# Editing an antibody against an Enterobacteriaceae prophage protein

The starting design is an antibody Fv that sits against a prophage protein from Enterobacteriaceae, mainly through CDR-H1, CDR-H3 and CDR-L2. None of these binders has been made or tested; structures and outcomes alike are computed.

Target: MIVPVDAERDEQGYWTHPALSGSGCESAADFHDWLSSQGLQCFVMCMCDEAPELFSVRSGGEEPDARDWMPEPPDDDGWFLGSVHDTRYGPACYWLRHIRTG

Starting design: VH: QVQLQQSGPRLVRPSQTLSLTCAISGDSITEGNNYWSWIRQSPSRGLEWLGRTYYDSRWYNDYAVSVKSRITVNPDTSRNQFTLQLNSVTPEDTALYYCARFYYPDTWGDVFQAYWGQGTLVTVSS VL: QSALTQPASVSGSPGQSITISCTGTSSVDLGNNYASWYQQHPDKAPKVLLYETNTLYSGVSSRFSGSKSGNTASLTISGLQAEDQADYHCSSYDSSNLLVFGGGTKLTVL

This is the structural model for those sequences.
Amino acid sequence: MIVPVDAERDEQGYWTHPALSGSGCESAADFHDWLSSQGLQCFVMCMCDEAPELFSVRSGGEEPDARDWMPEPPDDDGWFLGSVHDTRYGPACYWLRHIRTG
Amino acid sequence: QVQLQQSGPRLVRPSQTLSLTCAISGDSITEGNNYWSWIRQSPSRGLEWLGRTYYDSRWYNDYAVSVKSRITVNPDTSRNQFTLQLNSVTPEDTALYYCARFYYPDTWGDVFQAYWGQGTLVTVSS
Amino acid sequence: QSALTQPASVSGSPGQSITISCTGTSSVDLGNNYASWYQQHPDKAPKVLLYETNTLYSGVSSRFSGSKSGNTASLTISGLQAEDQADYHCSSYDSSNLLVFGGGTKLTVL
């Protein structure tokens, strides 16, 4: 079972959970299959939606990195950080949660 | 960041061509993995995907079988927009028309996106 | 009819959990295709809730969850709230990888 790990974000604010980085995922389909195989749900947050003020501070025609972004988990219990990473539309993060089985 | 602005007439007579335009801001229409789509909605049929255009070294089109003989979706790179043309309309084509952008990531970490225009109610009536 | 089958309506009381089903037809095999879910309030465009069956989209409540078993995808809303009253559409891809939608489900919060 994958457990939360303290994120050691790099100087640009990026980080990937060891279980995900060690999974061998490359494609979006690989990621979906990995989530299913681990019994995980994903919540995707985009910095441009969650912290738009960070774009206006550093914006000179370039998208900022994630160094000043401190994403907060969704309100419900059980979410842990899966990654903070760059995308073509700015930084994003994955929150992961074990799917509850009844 | 990406926004879609629809324009076009709201009333079209039967047998004429319905034409709508979707202007894109915040991204280029030639950016990869983007599918520029038209979808309509009516009480009797719900949401109905009509067709799309997308760029991958050249322009491609896909159309729903139900409208394939009457539909054209054209990109206009100089204006960063795409259009819907639906020929030979009947009252059955009365619907709320949406343009939409679907972005399908290739790699993990990238983010699926689905942005919709605000919709244009088109009435086909004499 | 629709390429995907959804119930026409469902209802629930605040605080309850409800589930909306989406079943593939002969033209859509949900066992081999991802399902997505859209929420639509009156006079608004649809908005994506879940993609790739169970990935929540940015800005969506974590009370929404998805699952898929065989040829049926399910959307579950826990802790039902008044603002959840809306139309819900499932979507997937046909054998030609073209987008298709279910007929939609009207959720009423009583």

Numbering runs sequentially along each chain. Heavy-chain W108 nestles among target L20, F31, Y94 and their neighbours, while CDR-H1 meets the target loop bearing R88 and Y89. Light-chain L56 and S58 pair backbone to backbone with a target strand at C42 and V44.

## Heavy-chain D27I

Heavy-chain D27 rests against target Y89 and hydrogen bonds to it. The D27I mutant is predicted to bind about as well as the start, which remains the working design. Isoleucine keeps the contact without the hydrogen bond, suggesting that this bond contributes little.

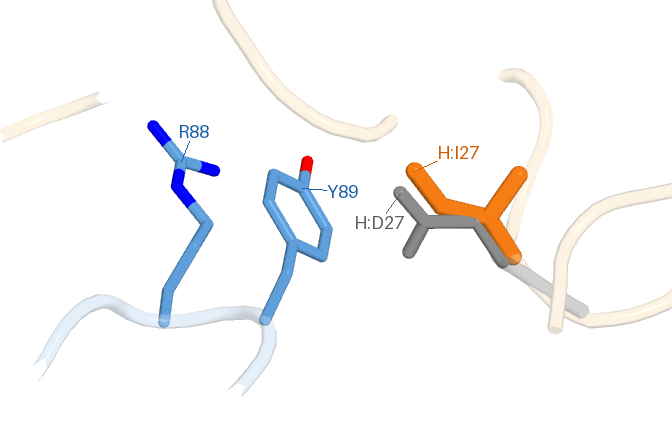
Heavy-chain D27I beside target R88 and Y89, with the old side chain gray, the new one orange and target residues blue. In every panel, a dashed line is a polar contact in that particular model; some don't hold up in repeat predictions, and the text doesn't count them.

## Heavy-chain E31Q + P105L + light-chain S58I

Heavy-chain E31 forms a salt bridge with target R88, and P105 grazes target A28. Light-chain S58 touches target M45 and hydrogen bonds to the backbone of V44 and C46. Together, the edits are expected to weaken the complex greatly and are dropped. The mutant cannot be placed reliably on the target, so contacts cannot explain the loss.

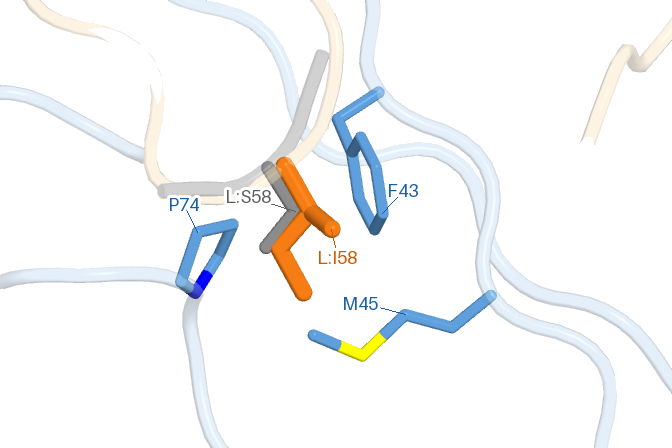
Light-chain S58I near target F43, M45 and P74, with the old binder laid onto the new pose.

## Light-chain S58R

Here only the serine bonded to target V44 and C46 changes. Compared with the working design, the mutant shows a loss of predicted affinity, so serine stays. Arginine gains a salt bridge to target D49, but both of serine's hydrogen bonds disappear, as does the one between light-chain L56 and target V44. The longer side chain probably disturbs the strand pairing.

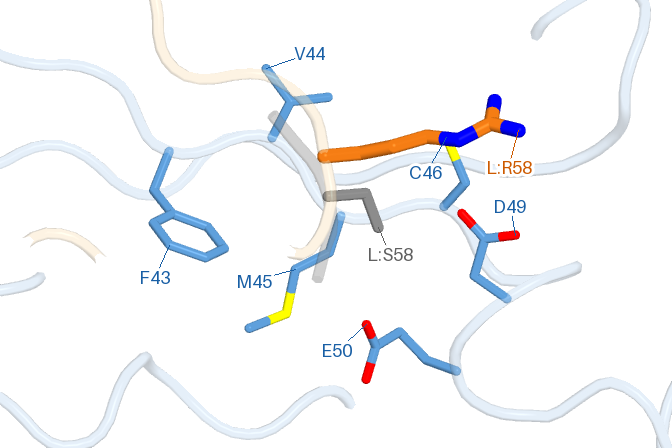
Light-chain S58R with target V44, M45, C46 and D49.

## Light-chain T53K

Light-chain T53 just brushes target H32. The binder with T53K is a comparable predicted hit, and the working design stands. Lysine finds no lasting partner, and contacts gained and lost elsewhere may balance out.

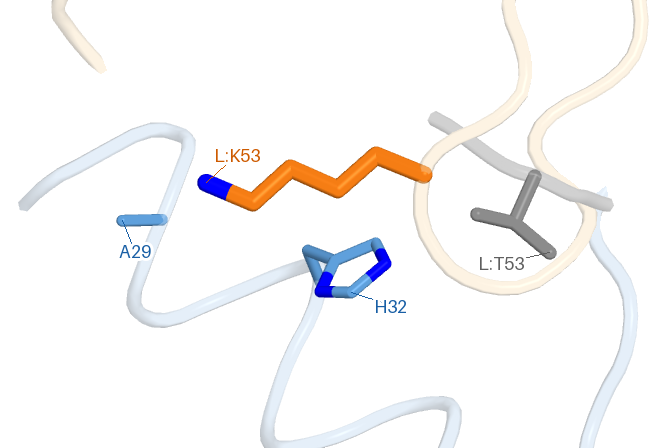
Light-chain T53K near target A29 and H32.

## Heavy-chain N34V + light-chain E52Q + S58H

Heavy-chain N34 skims target Y89, light-chain E52 hydrogen bonds to target H32, and light-chain S58 holds the target strand. Computationally, this mutant binds less favorably than the working design and is set aside.

Valine makes no steady contact, and glutamine touches H32 without the hydrogen bond. Histidine reaches target D49 but gives up serine's bonds to the strand. That echoes S58R, though any of the three edits could contribute.

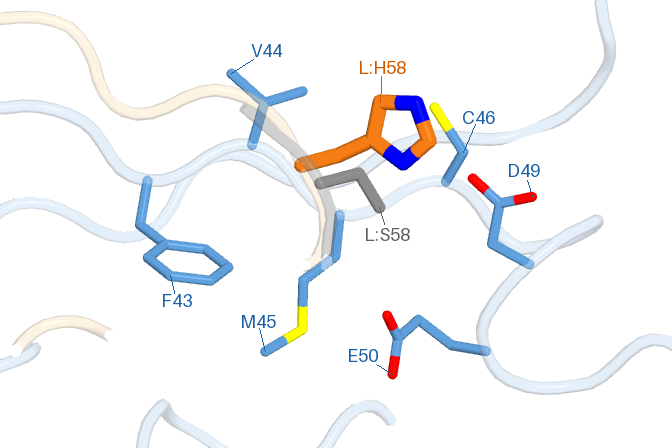
Light-chain S58H with target V44, M45, C46 and D49.

## Light-chain L56I

Light-chain L56 pairs with the backbone of target C42 and V44 and lays its side chain against F43 and W79. After L56I, the modelled interface is far more stable, and this mutant becomes the working design.

Isoleucine keeps the same partners. Nearby, light-chain Y51 now touches target V44, and light-chain S58 adds contact with target C46 and a hydrogen bond to D49. Isoleucine branches close to the backbone and favors extended conformations, so it may steady the strand pairing while still covering the aromatic patch.

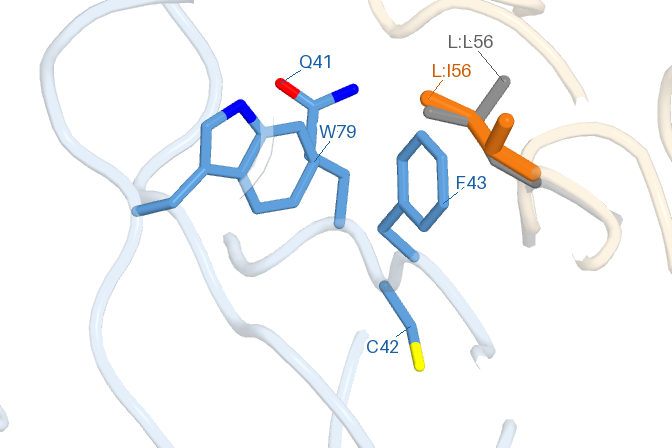
Light-chain L56I with target Q41, C42, F43 and W79.

## Heavy-chain E31D + D110H + light-chain Y51L

Heavy-chain E31 pairs with target R88, the backbone of heavy-chain D110 bonds to target Y94, and light-chain Y51 touches target V44. The mutant is predicted to be a far worse binder and is dropped.

The shorter acid keeps its salt bridge but loses its packing against R88. Histidine trades the Y94 bond for contact with target T87, and leucine lets go of V44. The damage cannot be assigned to one edit.

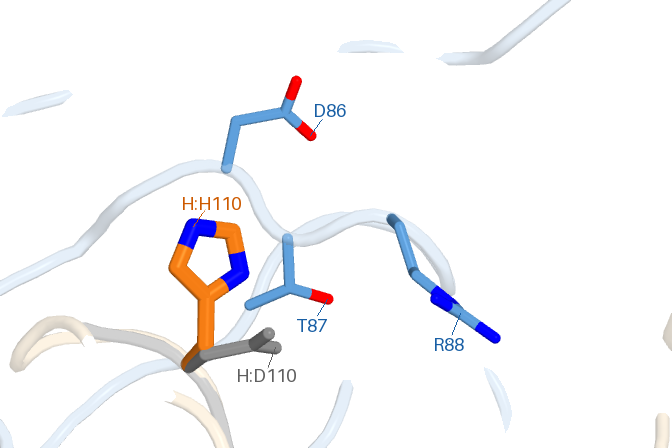
Heavy-chain D110H beside target D86, T87 and R88.

## Light-chain N54R

In the working design, light-chain N54 makes only glancing contact with target H32, L40, Q41, C42 and I99. N54R is expected to weaken the complex sharply, so asparagine stays. Arginine grazes the same residues plus S36, which does not explain the loss. Its bulk or charge may be hard to accommodate here.

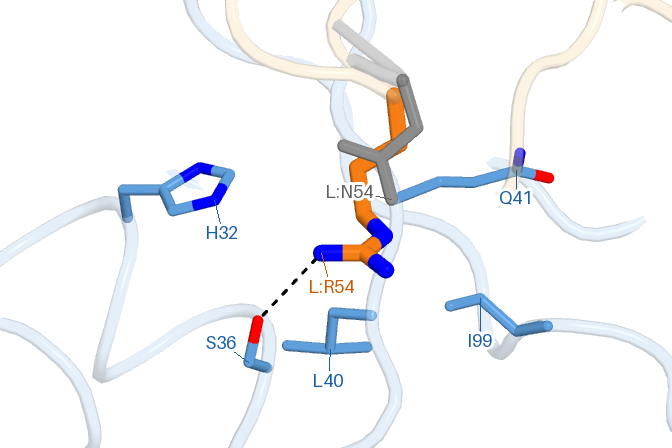
Light-chain N54R among target H32, S36, L40, Q41 and I99.

## Heavy-chain G109R

Heavy-chain G109 hydrogen bonds through its backbone to target H85 and Y94. The binder carrying G109R shows a gain in predicted affinity and becomes the working design. Arginine keeps the H85 bond and also lies against that histidine, while heavy-chain W108 gains a hydrogen bond to the backbone of target C25. The likely benefit is a side chain to cover H85, which glycine lacks.

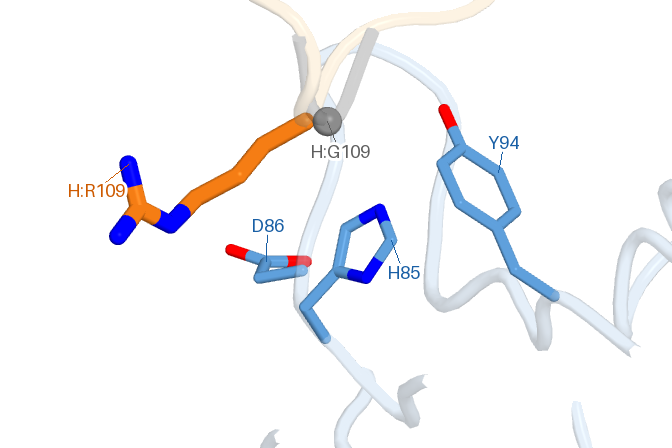
Heavy-chain G109R with target H85, D86 and Y94.

## Heavy-chain Y103R + R109G + light-chain I56Q

Heavy-chain Y103 and R109 lean on target Y89 and H85 respectively, and light-chain I56 covers target F43 and W79. This mutant is a far weaker predicted hit and is not kept.

The new arginine still touches Y89 but brings positive charge close to target R88. Glycine gives up the packing against H85, and glutamine loses W79. Each is a plausible cost, but this mutant cannot separate them.

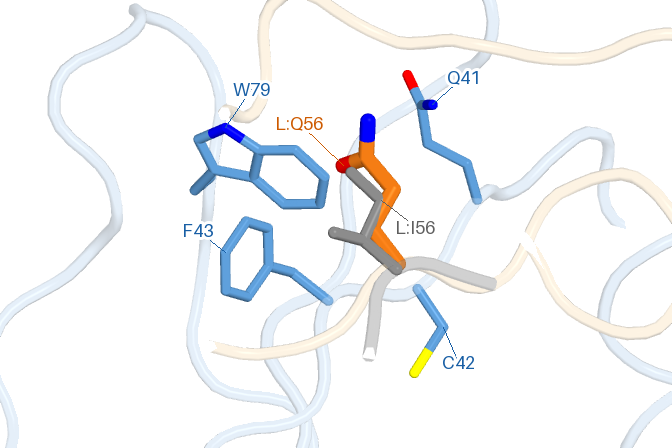
Light-chain I56Q with target Q41, C42, F43 and W79.

## Heavy-chain G32R

Heavy-chain G32 has no consistent contact with the target. Computationally, G32R binds comparably to the working design, which is retained. Arginine finds no partner either, probably because the target is out of reach.

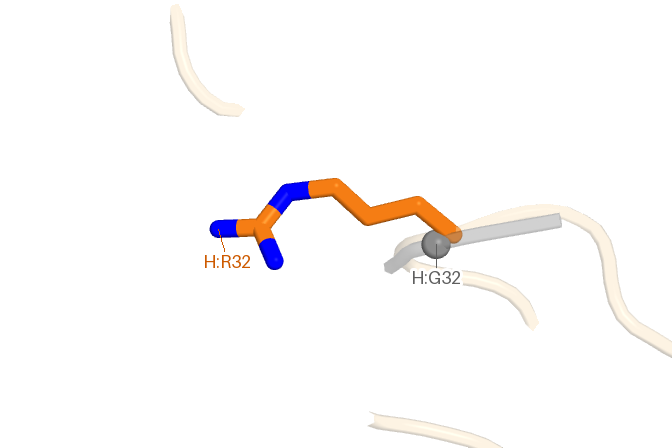
Heavy-chain G32R, with no target residue close enough to draw.

## Heavy-chain T107N

Heavy-chain T107 lightly touches target E26, S27 and A28. After T107N, the modelled interface is about as stable as before, and threonine stays. Asparagine skims the same residues, suggesting that neither side chain does much here.

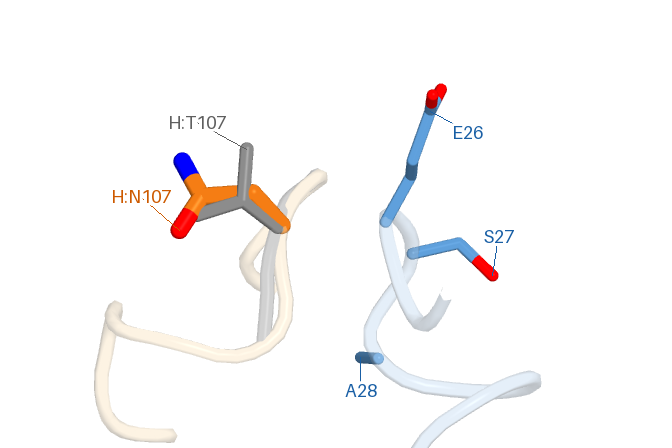
Heavy-chain T107N beside target E26, S27 and A28.

## Heavy-chain R109Y

Heavy-chain R109 lies against target H85 and bonds to it through the backbone. R109Y is predicted to bind as well as the working design, which keeps arginine. Tyrosine preserves both interactions, so covering H85 seems to matter more than carrying a positive charge.

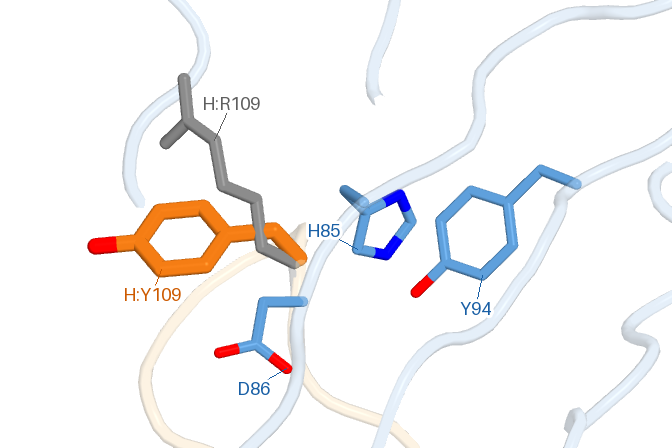
Heavy-chain R109Y with target H85, D86 and Y94.

## Light-chain I56Q

This time the isoleucine over target F43 and W79 is the only residue changed. I56Q is expected to weaken the complex and is dropped. Glutamine keeps the backbone pairing and the F43 contact but loses W79, suggesting that a polar amide suits this aromatic patch poorly. The loss is smaller than with heavy-chain Y103R + R109G added, so that pair likely carries its own cost.

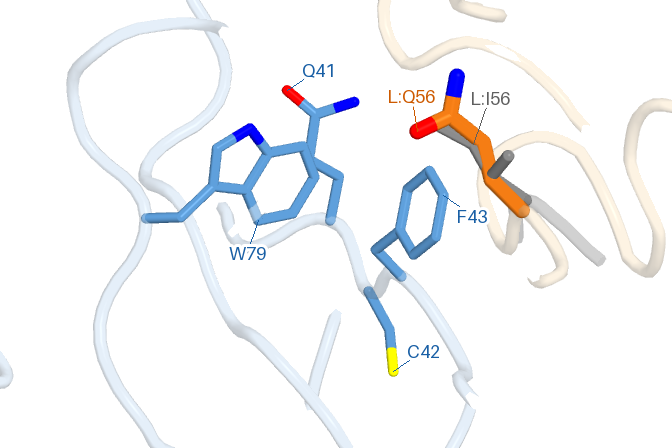
Light-chain I56Q beside target Q41, C42, F43 and W79.

## Heavy-chain G32D

Heavy-chain G32, which has no steady target partner, now becomes an acid. The mutant shows essentially no change in predicted affinity, and glycine stays. Aspartate only grazes target R88, so this position appears too peripheral for either charge to matter.

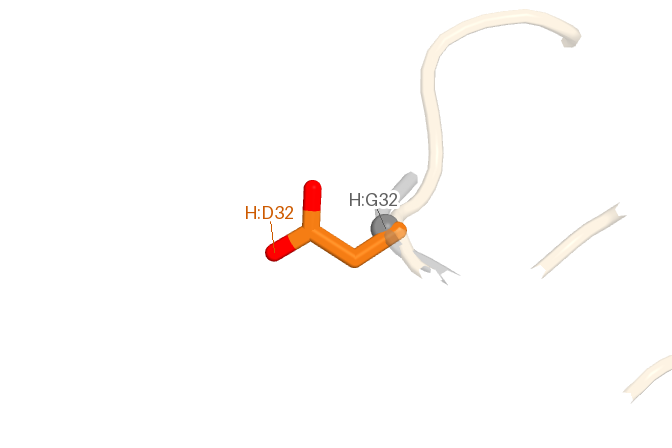
Heavy-chain G32D, with no target residue near enough to be shown.

## Heavy-chain N34D + light-chain T53D + Y57Q

Heavy-chain N34 brushes target Y89. Light-chain T53 has no steady contact, and light-chain Y57 skims target F43 and V44. The mutant is a stronger predicted hit, and all three edits enter the working design.

Heavy-chain D34 forms a salt bridge with target R88, light-chain D53 hydrogen bonds to target H32, and light-chain Q57 just reaches target V44. The new polar pairings are a plausible source of the gain, although none of these edits is tried alone.

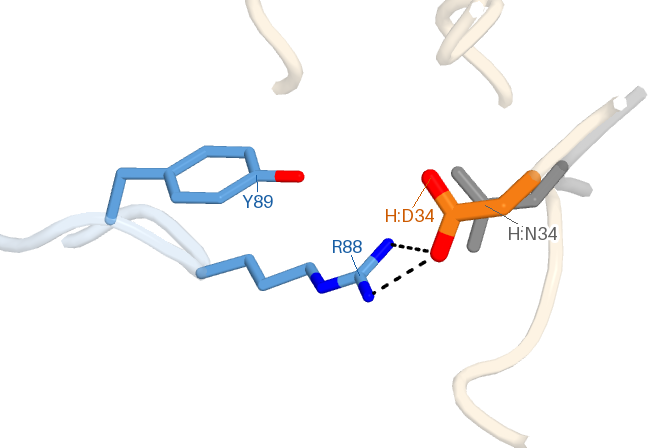
Heavy-chain N34D with target R88 and Y89.

## Heavy-chain Y103Q

Heavy-chain Y103 now rests against both target R88 and Y89. Computationally, Y103Q binds comparably, and the working design keeps tyrosine. Glutamine touches both residues too, so an aromatic ring seems unnecessary here.

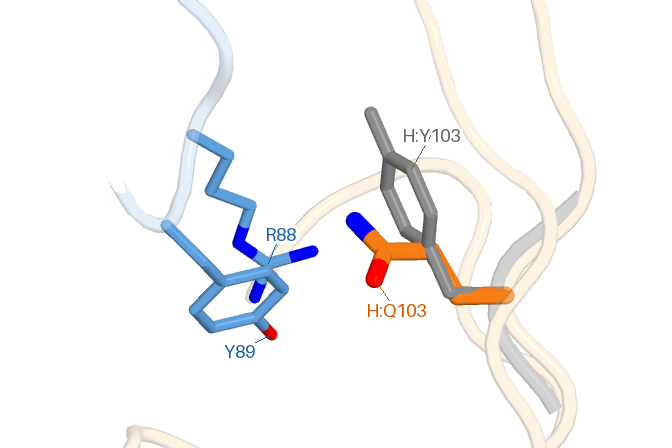
Heavy-chain Y103Q beside target R88 and Y89.

## Light-chain Y34S

Light-chain Y34 leans on target H32. After Y34S, the modelled interface is about as stable as before, and the edit is not carried forward. Serine loses the contact, but light-chain E52 settles against H32 and may compensate.

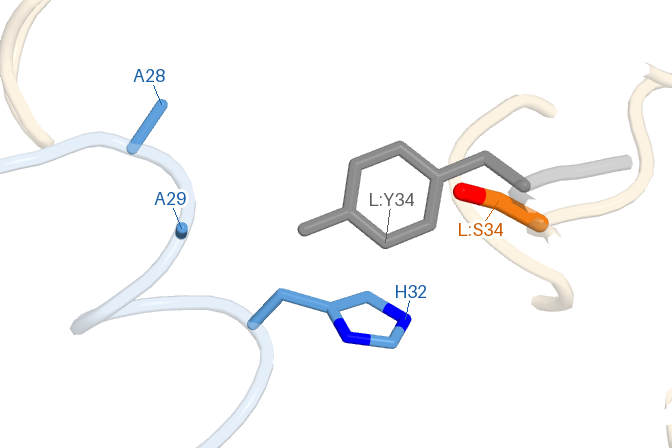
Light-chain Y34S near target A28, A29 and H32.

## The resulting design

The best design overall carries heavy-chain N34D + G109R and light-chain T53D + L56I + Y57Q. It is predicted to bind far better than the start, and its interface is modelled with confidence.

Final design: VH: QVQLQQSGPRLVRPSQTLSLTCAISGDSITEGNDYWSWIRQSPSRGLEWLGRTYYDSRWYNDYAVSVKSRITVNPDTSRNQFTLQLNSVTPEDTALYYCARFYYPDTWRDVFQAYWGQGTLVTVSS VL: QSALTQPASVSGSPGQSITISCTGTSSVDLGNNYASWYQQHPDKAPKVLLYEDNTIQSGVSSRFSGSKSGNTASLTISGLQAEDQADYHCSSYDSSNLLVFGGGTKLTVL

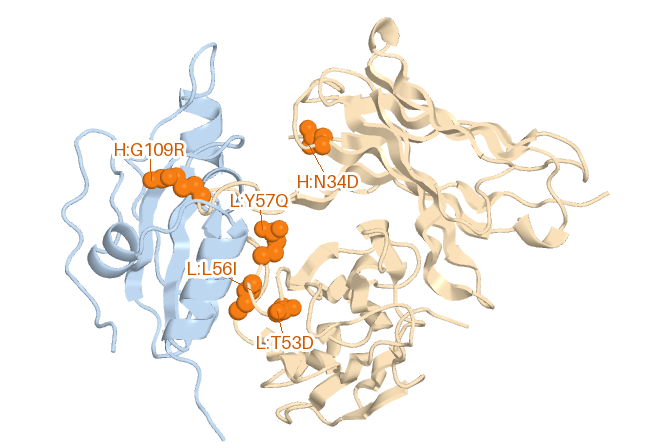
The whole final complex, with the target pale blue, the binder pale orange and side chains that differ from the start as orange spheres.

## What this target wants

The predictions favor a CDR-L2 that pairs with the target strand from C42 to C46. Light-chain position 56 does best with isoleucine over target F43 and W79, ahead of both leucine and glutamine. Light-chain position 58 favors a small, hydrogen-bonding serine: every mutant with a larger residue there fares worse, though only arginine is tried alone.

In CDR-H3, the predictions favor a side chain at heavy-chain position 109 that covers target H85, whether arginine or tyrosine. Heavy-chain W108 makes broad, largely hydrophobic contact, but it is never varied, so its importance is inferred from structure alone. In the best design, acids at heavy-chain positions 27, 31 and 34 surround target R88, and light-chain D53 bonds to target H32.

The predictions argue against arginine at light-chain position 54, against trading strand hydrogen bonds for a salt bridge and, more tentatively, against adding positive charge at heavy-chain position 103, beside target R88. The edits tried on the fringe, at heavy-chain positions 32 and 107, make little predicted difference.